The surface that this nanobody covers on its target, a DUF3102 domain-containing protein from Rhizobium, is mostly helical, with adjoining loops. It mixes nonpolar side chains, including methionine, proline and tryptophan, with asparagines and charged residues. All structures and changes in binding described here are computed predictions rather than measurements.

Target sequence: MRQIHVEGVGIMRELTDWEMMRLNKLRGPNKAIAPMAFGLGMTYRQYRKLTPEQQRACWEASNDLTRPEGDMKLKRAR

Starting nanobody, numbered sequentially like the target and not by an antibody scheme: QVQLVESGGGLVQAGDSLRLSCAASGRTSGIYYSGWFRQALGKEREFVAVINLSSGSTYYTDSVKGRFTISRDNAKNTVYLQMNSLKPEDTAVYYCARGFPIDPDWISYPSFYRYWGQGTQVTVSS

The binder initially uses its third complementarity-determining loop, CDR3, to cover target residues from Asp17 to Pro35 and to reach Ser62 and Asn63. Its framework residues, including Gln39, Arg45, Tyr95 and Trp116, meet the target from Asn63 onward. Every mutation is in the binder, and each mutant is built on the best design so far.

The mutant carrying Pro110Ser is predicted to bind far less well than the starting design. Pro110 only grazes target Asn63 and Thr66, yet with serine the binder cannot be placed reliably. Those contacts do not explain the loss; proline restricts the backbone and may help to shape CDR3.

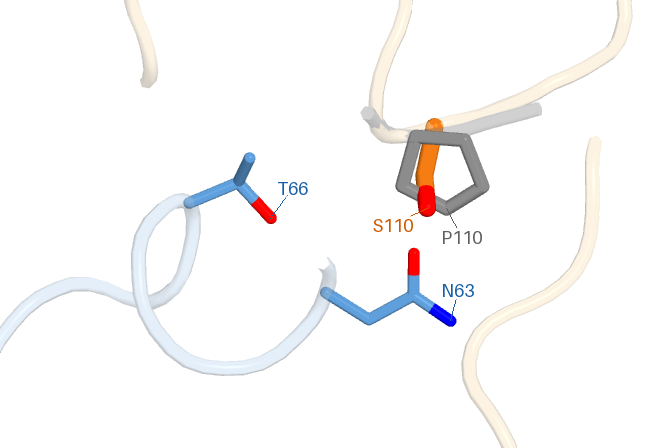
Pro110Ser overlaid on the earlier pose, with the old side chain gray, the new one orange, and target Asn63 and Thr66 blue. Here and below, any dashes link polar atoms that lie close in one sampled model; only those that persist from model to model count as bonds in the text.

Modelling places Ser111Gly with Phe112Leu far below the starting design. Ser111 hydrogen-bonds to target Ser62 and Asn63, while Phe112 lies against target Leu23, Asn24, Lys31 and Pro35. The mutant has no dependable pose, and losing either the hydroxyl or the aromatic ring could be responsible.

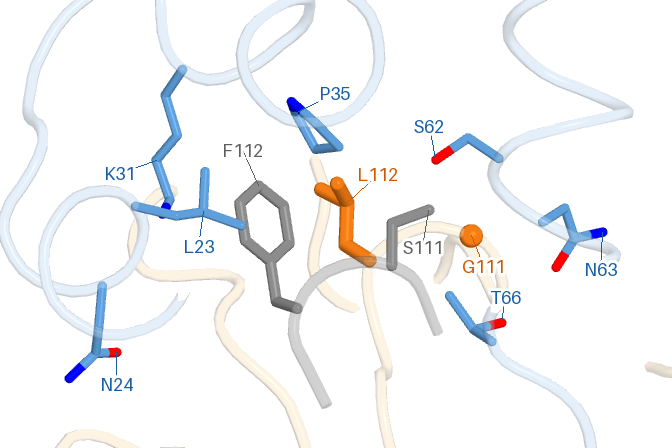
Ser111Gly and Phe112Leu beside target Leu23, Asn24, Lys31, Pro35, Ser62 and Asn63.

With Asp103Tyr, Pro110Gly and Arg114Tyr, the binder is expected to bind far less tightly. Asp103 has no steady contact to lose, but Arg114 forms a salt bridge with target Asp17 that tyrosine cannot reproduce, and glycine at 110 may loosen the loop. The mutant's placement is uncertain, and these effects cannot be separated.

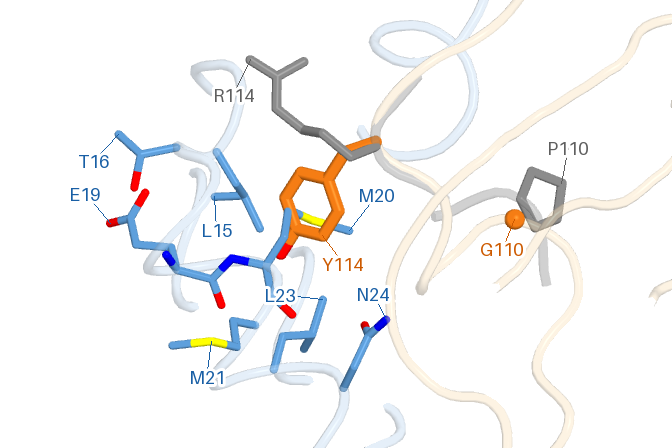
Arg114Tyr and Pro110Gly overlaid on the earlier pose, with target Leu15, Thr16, Glu19 and Met20.

A binder carrying Asn52Asp, Ser111Ala and Phe112Trp falls far short of the starting design in predicted binding. Asn52, in CDR2, makes no lasting target contact. Alanine removes the hydrogen-bonding group at 111, and tryptophan may be too large for the space Phe112 occupies, although no reliable complex is available to support either explanation.

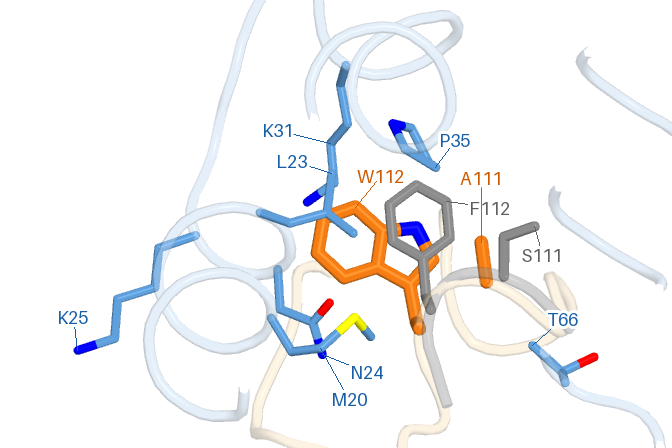
Phe112Trp and Ser111Ala superimposed on the earlier pose, with target Leu23, Asn24, Lys31 and Pro35.

The prediction for Ile102Thr puts it above the starting design, and it becomes the best design so far. Isoleucine simply rests against target Asn24 and Lys31. Threonine keeps the contact with Asn24 and adds hydrogen bonds to that residue's backbone and to Lys31. A similarly branched side chain bearing a hydroxyl seems better suited to these polar neighbours.

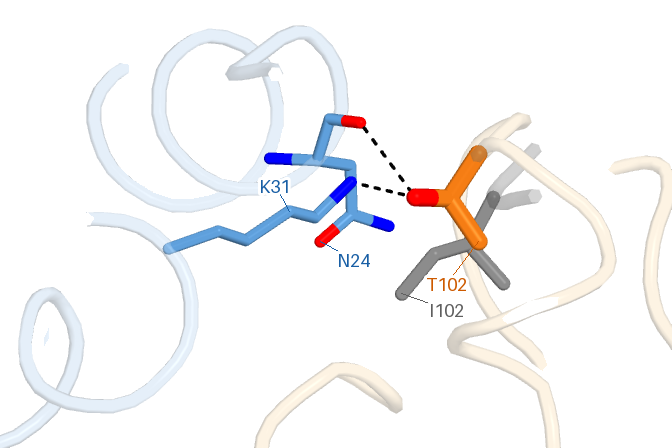
Ile102Thr beside target Asn24 and Lys31.

With Phe100Tyr, Pro101Ile and Trp106Tyr added, modelled binding is weaker. Tyr100 keeps the ring's contacts with target Met20, Met21 and Asn24 but not Asp17, and Tyr106 covers target Lys31 and Ala32 as tryptophan does. Ile101 gains a backbone hydrogen bond to target Asn24, while binder residues 100 and 112 lose theirs and Thr102 loses its bond to Lys31. This suggests an unfavorable shift of the loop.

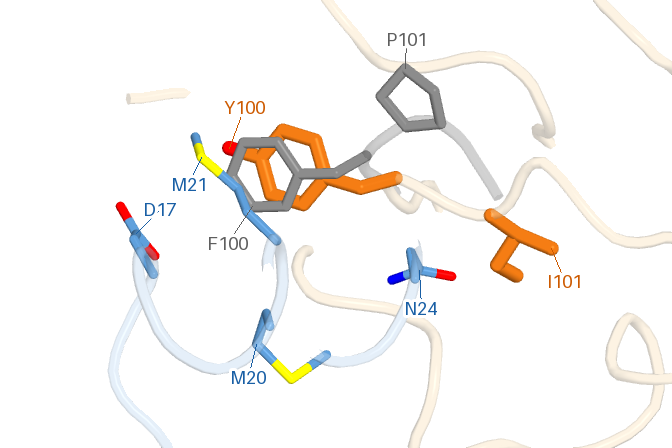
Phe100Tyr and Pro101Ile with target Asp17, Met20, Met21 and Asn24.

The mutant combining Phe100Tyr and Phe112Trp is predicted to underperform the best design so far by a wide margin. Both phenylalanines touch target Asn24 and bond to it through their backbones, and no convincing pose survives their replacement. Tryptophan at 112 has now appeared in two poor mutants, which suggests crowding without isolating it.

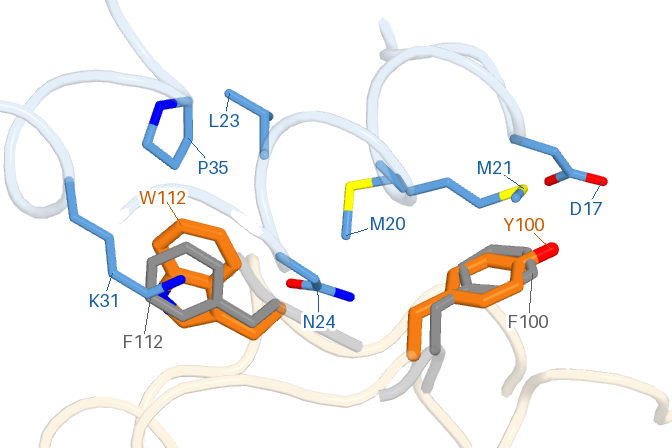
Phe100Tyr and Phe112Trp among target Met20, Met21, Leu23, Asn24, Lys31 and Pro35.

Calculation ranks Thr102Ile with Trp106Leu far below the best design so far. The reversion removes the hydroxyl that bonds to target Asn24 and Lys31, while leucine offers target Lys31 and Ala32 no flat ring to lie against. Both may matter, but the mutant's position is unresolved.

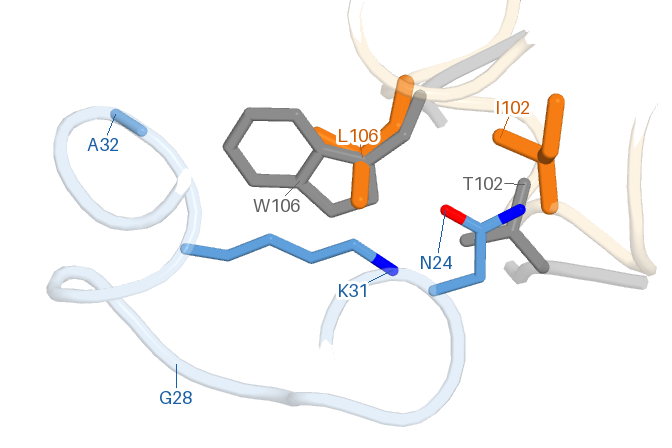
Trp106Leu and Thr102Ile overlaid on the earlier pose, with target Asn24, Gly28, Lys31 and Ala32.

With Phe100Tyr, Ser111Pro and Arg114Lys, the binder is predicted to bind far more tightly, and all three are carried forward. Tyr100 retains the phenylalanine's contacts and adds a hydrogen bond to target Asp17. Pro111 gives up serine's hydrogen bonding but extends its packing from target Pro35 to Trp59, Ser62 and Asn63. Lys114 lies along target Thr16, Asp17 and Met20 without arginine's salt bridge, and binder Tyr109 replaces binder Glu44 against Trp59. A closer fit and a stiffer loop are plausible causes, though no single mutation can be credited.

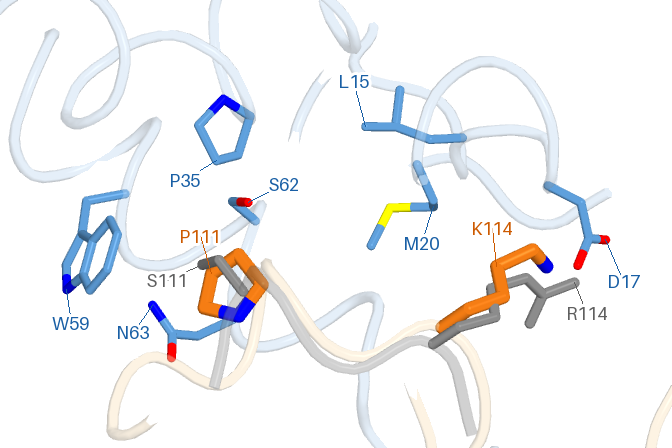
Ser111Pro and Arg114Lys with target Asp17, Met20, Pro35, Trp59, Ser62 and Asn63.

The binder carrying Pro104Arg and Trp106Tyr outperforms this design in predicted binding, and both mutations are kept. Neither residue at 104 touches the target steadily, and Tyr106 preserves the contacts with target Lys31 and Ala32. The benefit may be indirect: binder Asp103 gains a salt bridge to Lys31, and Thr102 a further hydrogen bond to target Asn24. Meanwhile Tyr100 loses its backbone bond to Asn24, and binder Arg45 loses some contact with target Thr66.

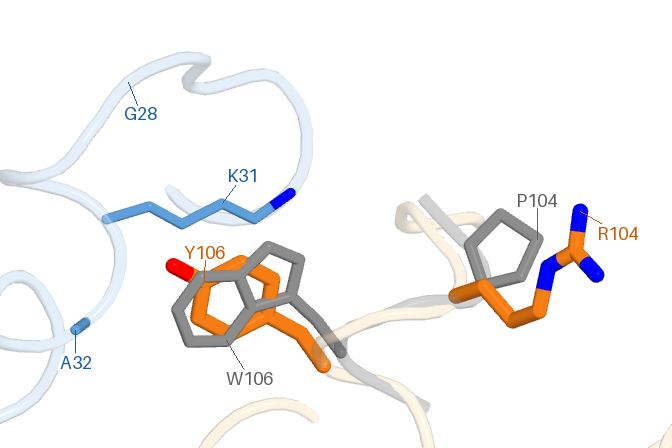
Trp106Tyr and Pro104Arg with target Gly28, Lys31 and Ala32.

With Tyr100Val and Tyr115Lys, expected binding is far weaker. Both tyrosines hydrogen-bond to target Asp17, and Tyr100 also covers target Met20, Met21 and Asn24. Valine is probably too short to do so. Lysine could in principle pair with the aspartate, but no trustworthy pose emerges.

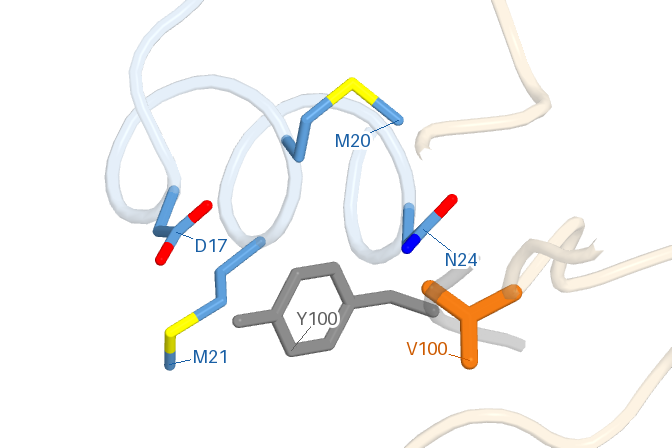
Tyr100Val beside target Asp17, Met20, Met21 and Asn24.

The mutant bearing Tyr100His alone is computed to bind far less well than the best design so far. Histidine makes only a backbone hydrogen bond to target Asn24, losing tyrosine's bond to target Asp17 and its packing against the methionines. Binder Thr102 and Lys114 also lose contacts. The smaller, more polar ring appears unable to cover this nonpolar patch.

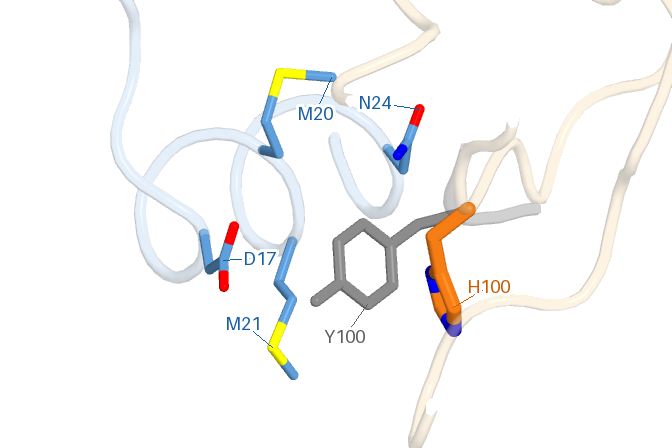
Tyr100His with target Asp17, Met20, Met21 and Asn24.

Modelling puts Thr28Met, Ile31Met and Tyr106Asp together far below the best design so far. In the binder's CDR1, Thr28 has no stable contact and Ile31 only brushes target Asp17. Suspicion therefore falls on the loss of the Tyr106 ring from target Lys31 and Ala32, although the mutant cannot be positioned with confidence.

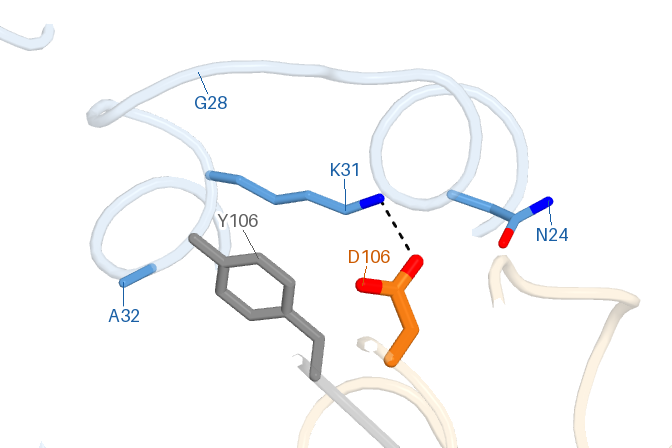
Tyr106Asp with target Asn24, Gly28, Lys31 and Ala32.

With Pro101Ser and Pro111Val, the binder is predicted to bind much less tightly. Locally little seems amiss: Ser101 hydrogen-bonds to target Asn24, which proline hardly reaches, and Val111 touches the same residues as Pro111. However, Thr102 loses its bonds to the Asn24 backbone and target Lys31, and Phe112 loses its backbone bond to Asn24. One or both prolines may hold these other residues in place.

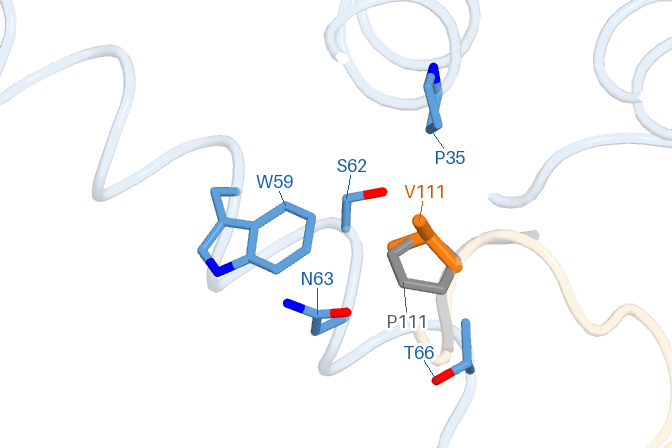
Pro111Val beside target Pro35, Trp59, Ser62 and Asn63.

A binder carrying Pro101Ala, Asp103Asn and Tyr113His trails the best design so far by a large predicted margin. Positions 101 and 113 remain marginal contacts, while Asn103 reduces the salt bridge with target Lys31 to a hydrogen bond. Tyr100 and Thr102 also lose interactions with target Asn24. Gains elsewhere, including a salt bridge from binder Glu44 to target Arg67, apparently do not compensate.

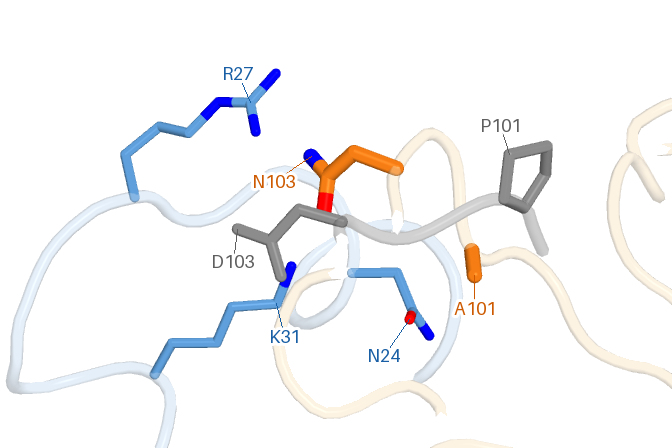
Asp103Asn and Pro101Ala with target Asn24, Arg27 and Lys31.

The prediction for Tyr100Phe, Pro111Ser and Tyr113Trp is about level with the best design so far, which is retained. Phe100 loses the hydrogen bond to target Asp17 but still covers the methionines, and Ser111 exchanges some packing for hydrogen bonds to target Ser62 and Asn63. Trp113 stays peripheral, while Lys114 trades a bond to the target Leu15 backbone for a salt bridge with Asp17. These exchanges may balance, and neither Tyr100 nor Pro111 seems indispensable in this setting.

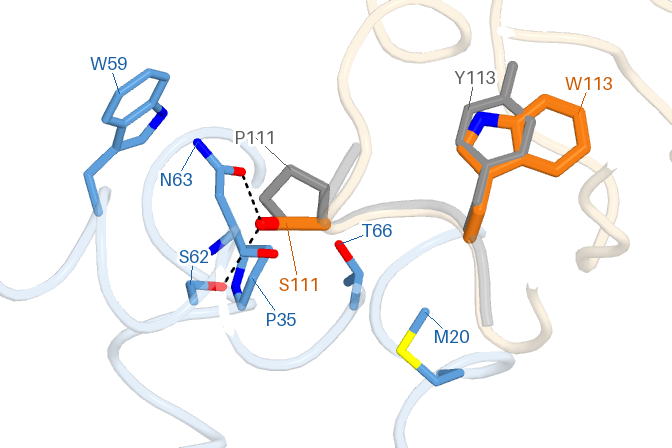
Pro111Ser and Tyr113Trp with target Met20, Pro35, Trp59, Ser62, Asn63 and Thr66.

With Phe112Val and Lys114Arg, computed binding is far weaker, and no well-defined complex results. Valine is unlikely to fill the space Phe112 occupies against target Leu23, Lys31 and Pro35. Arginine replaces a lysine lying along target Thr16, Asp17 and Met20, but earlier designs accommodate it, so the lost ring is the likelier cause.

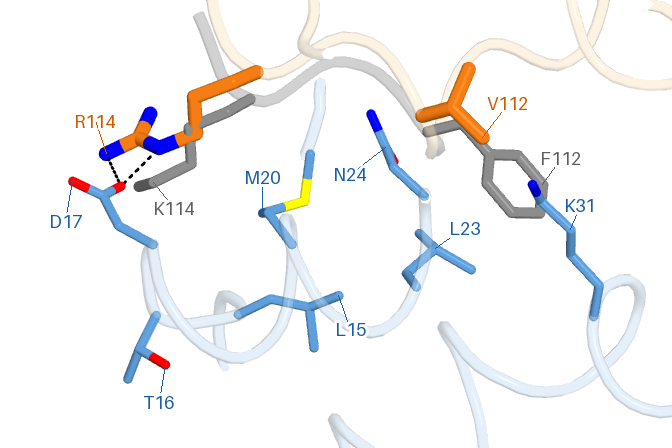
Phe112Val and Lys114Arg with target Thr16, Asp17, Met20, Leu23, Asn24 and Lys31.

The mutant carrying Tyr109Leu and Pro110Ser is predicted to fall far short of the best design so far. Leu109 still meets target Trp59, and Ser110 gains a hydrogen bond to target Asn63, while framework Tyr95 loses its bond to target Asp71. These modest changes scarcely explain the drop, which agrees with the earlier result for Pro110Ser alone.

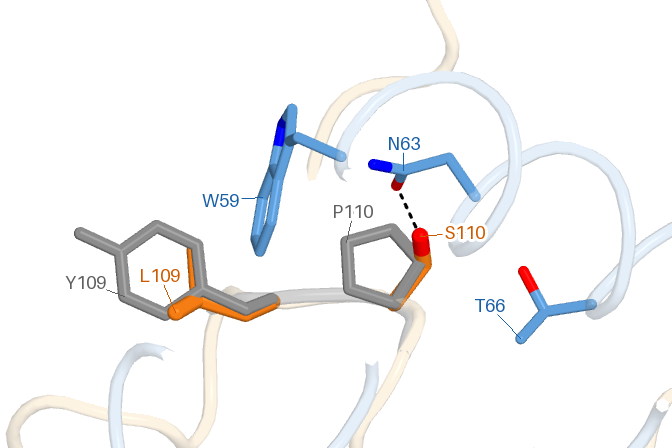
Pro110Ser and Tyr109Leu with target Trp59, Asn63 and Thr66.

The best design overall carries Phe100Tyr, Ile102Thr, Pro104Arg, Trp106Tyr, Ser111Pro and Arg114Lys, all in CDR3. It is predicted to bind far better than the starting nanobody, and its interface is modelled with confidence.

Final sequence: QVQLVESGGGLVQAGDSLRLSCAASGRTSGIYYSGWFRQALGKEREFVAVINLSSGSTYYTDSVKGRFTISRDNAKNTVYLQMNSLKPEDTAVYYCARGYPTDRDYISYPPFYKYWGQGTQVTVSS

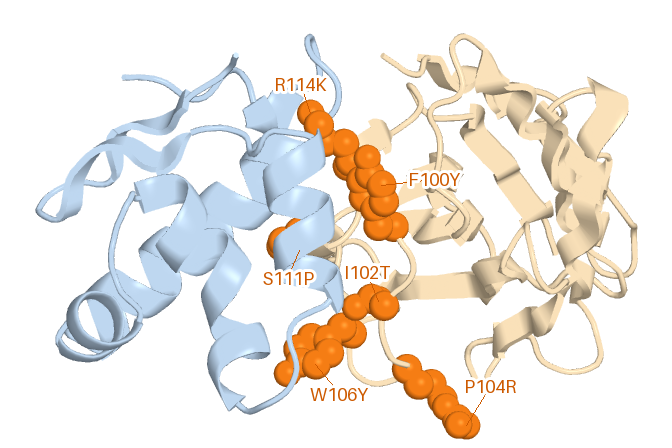
The final complex, with the target pale blue, the binder pale orange and the side chains that differ from the start as orange spheres.

Against this target, the predictions favor a CDR3 with aromatic rings at three sites: tyrosine or phenylalanine at 100 over target Met20 and Met21, tyrosine or tryptophan at 106 against target Lys31 and Ala32, and phenylalanine at 112 against target Leu23, Lys31 and Pro35. Around these they favor polar partners, with Thr102 bonding to target Asn24 and Lys31, Asp103 pairing with Lys31, and Lys114 and Tyr115 meeting target Asp17. Position 111 can either pack as proline or hydrogen-bond as serine. Framework Gln39, Arg45, Tyr95 and Trp116 complete the interface, although alternatives there are untested.

The predictions argue most directly against histidine at 100 and serine at 110. Combined mutants also caution against non-aromatic residues at 100 or 106, a larger or smaller side chain at 112, and replacing Pro101. Prolines 101 and 110 hardly touch the target, yet every mutant lacking either is predicted to bind less well, so a residue with few contacts should not be assumed free to change.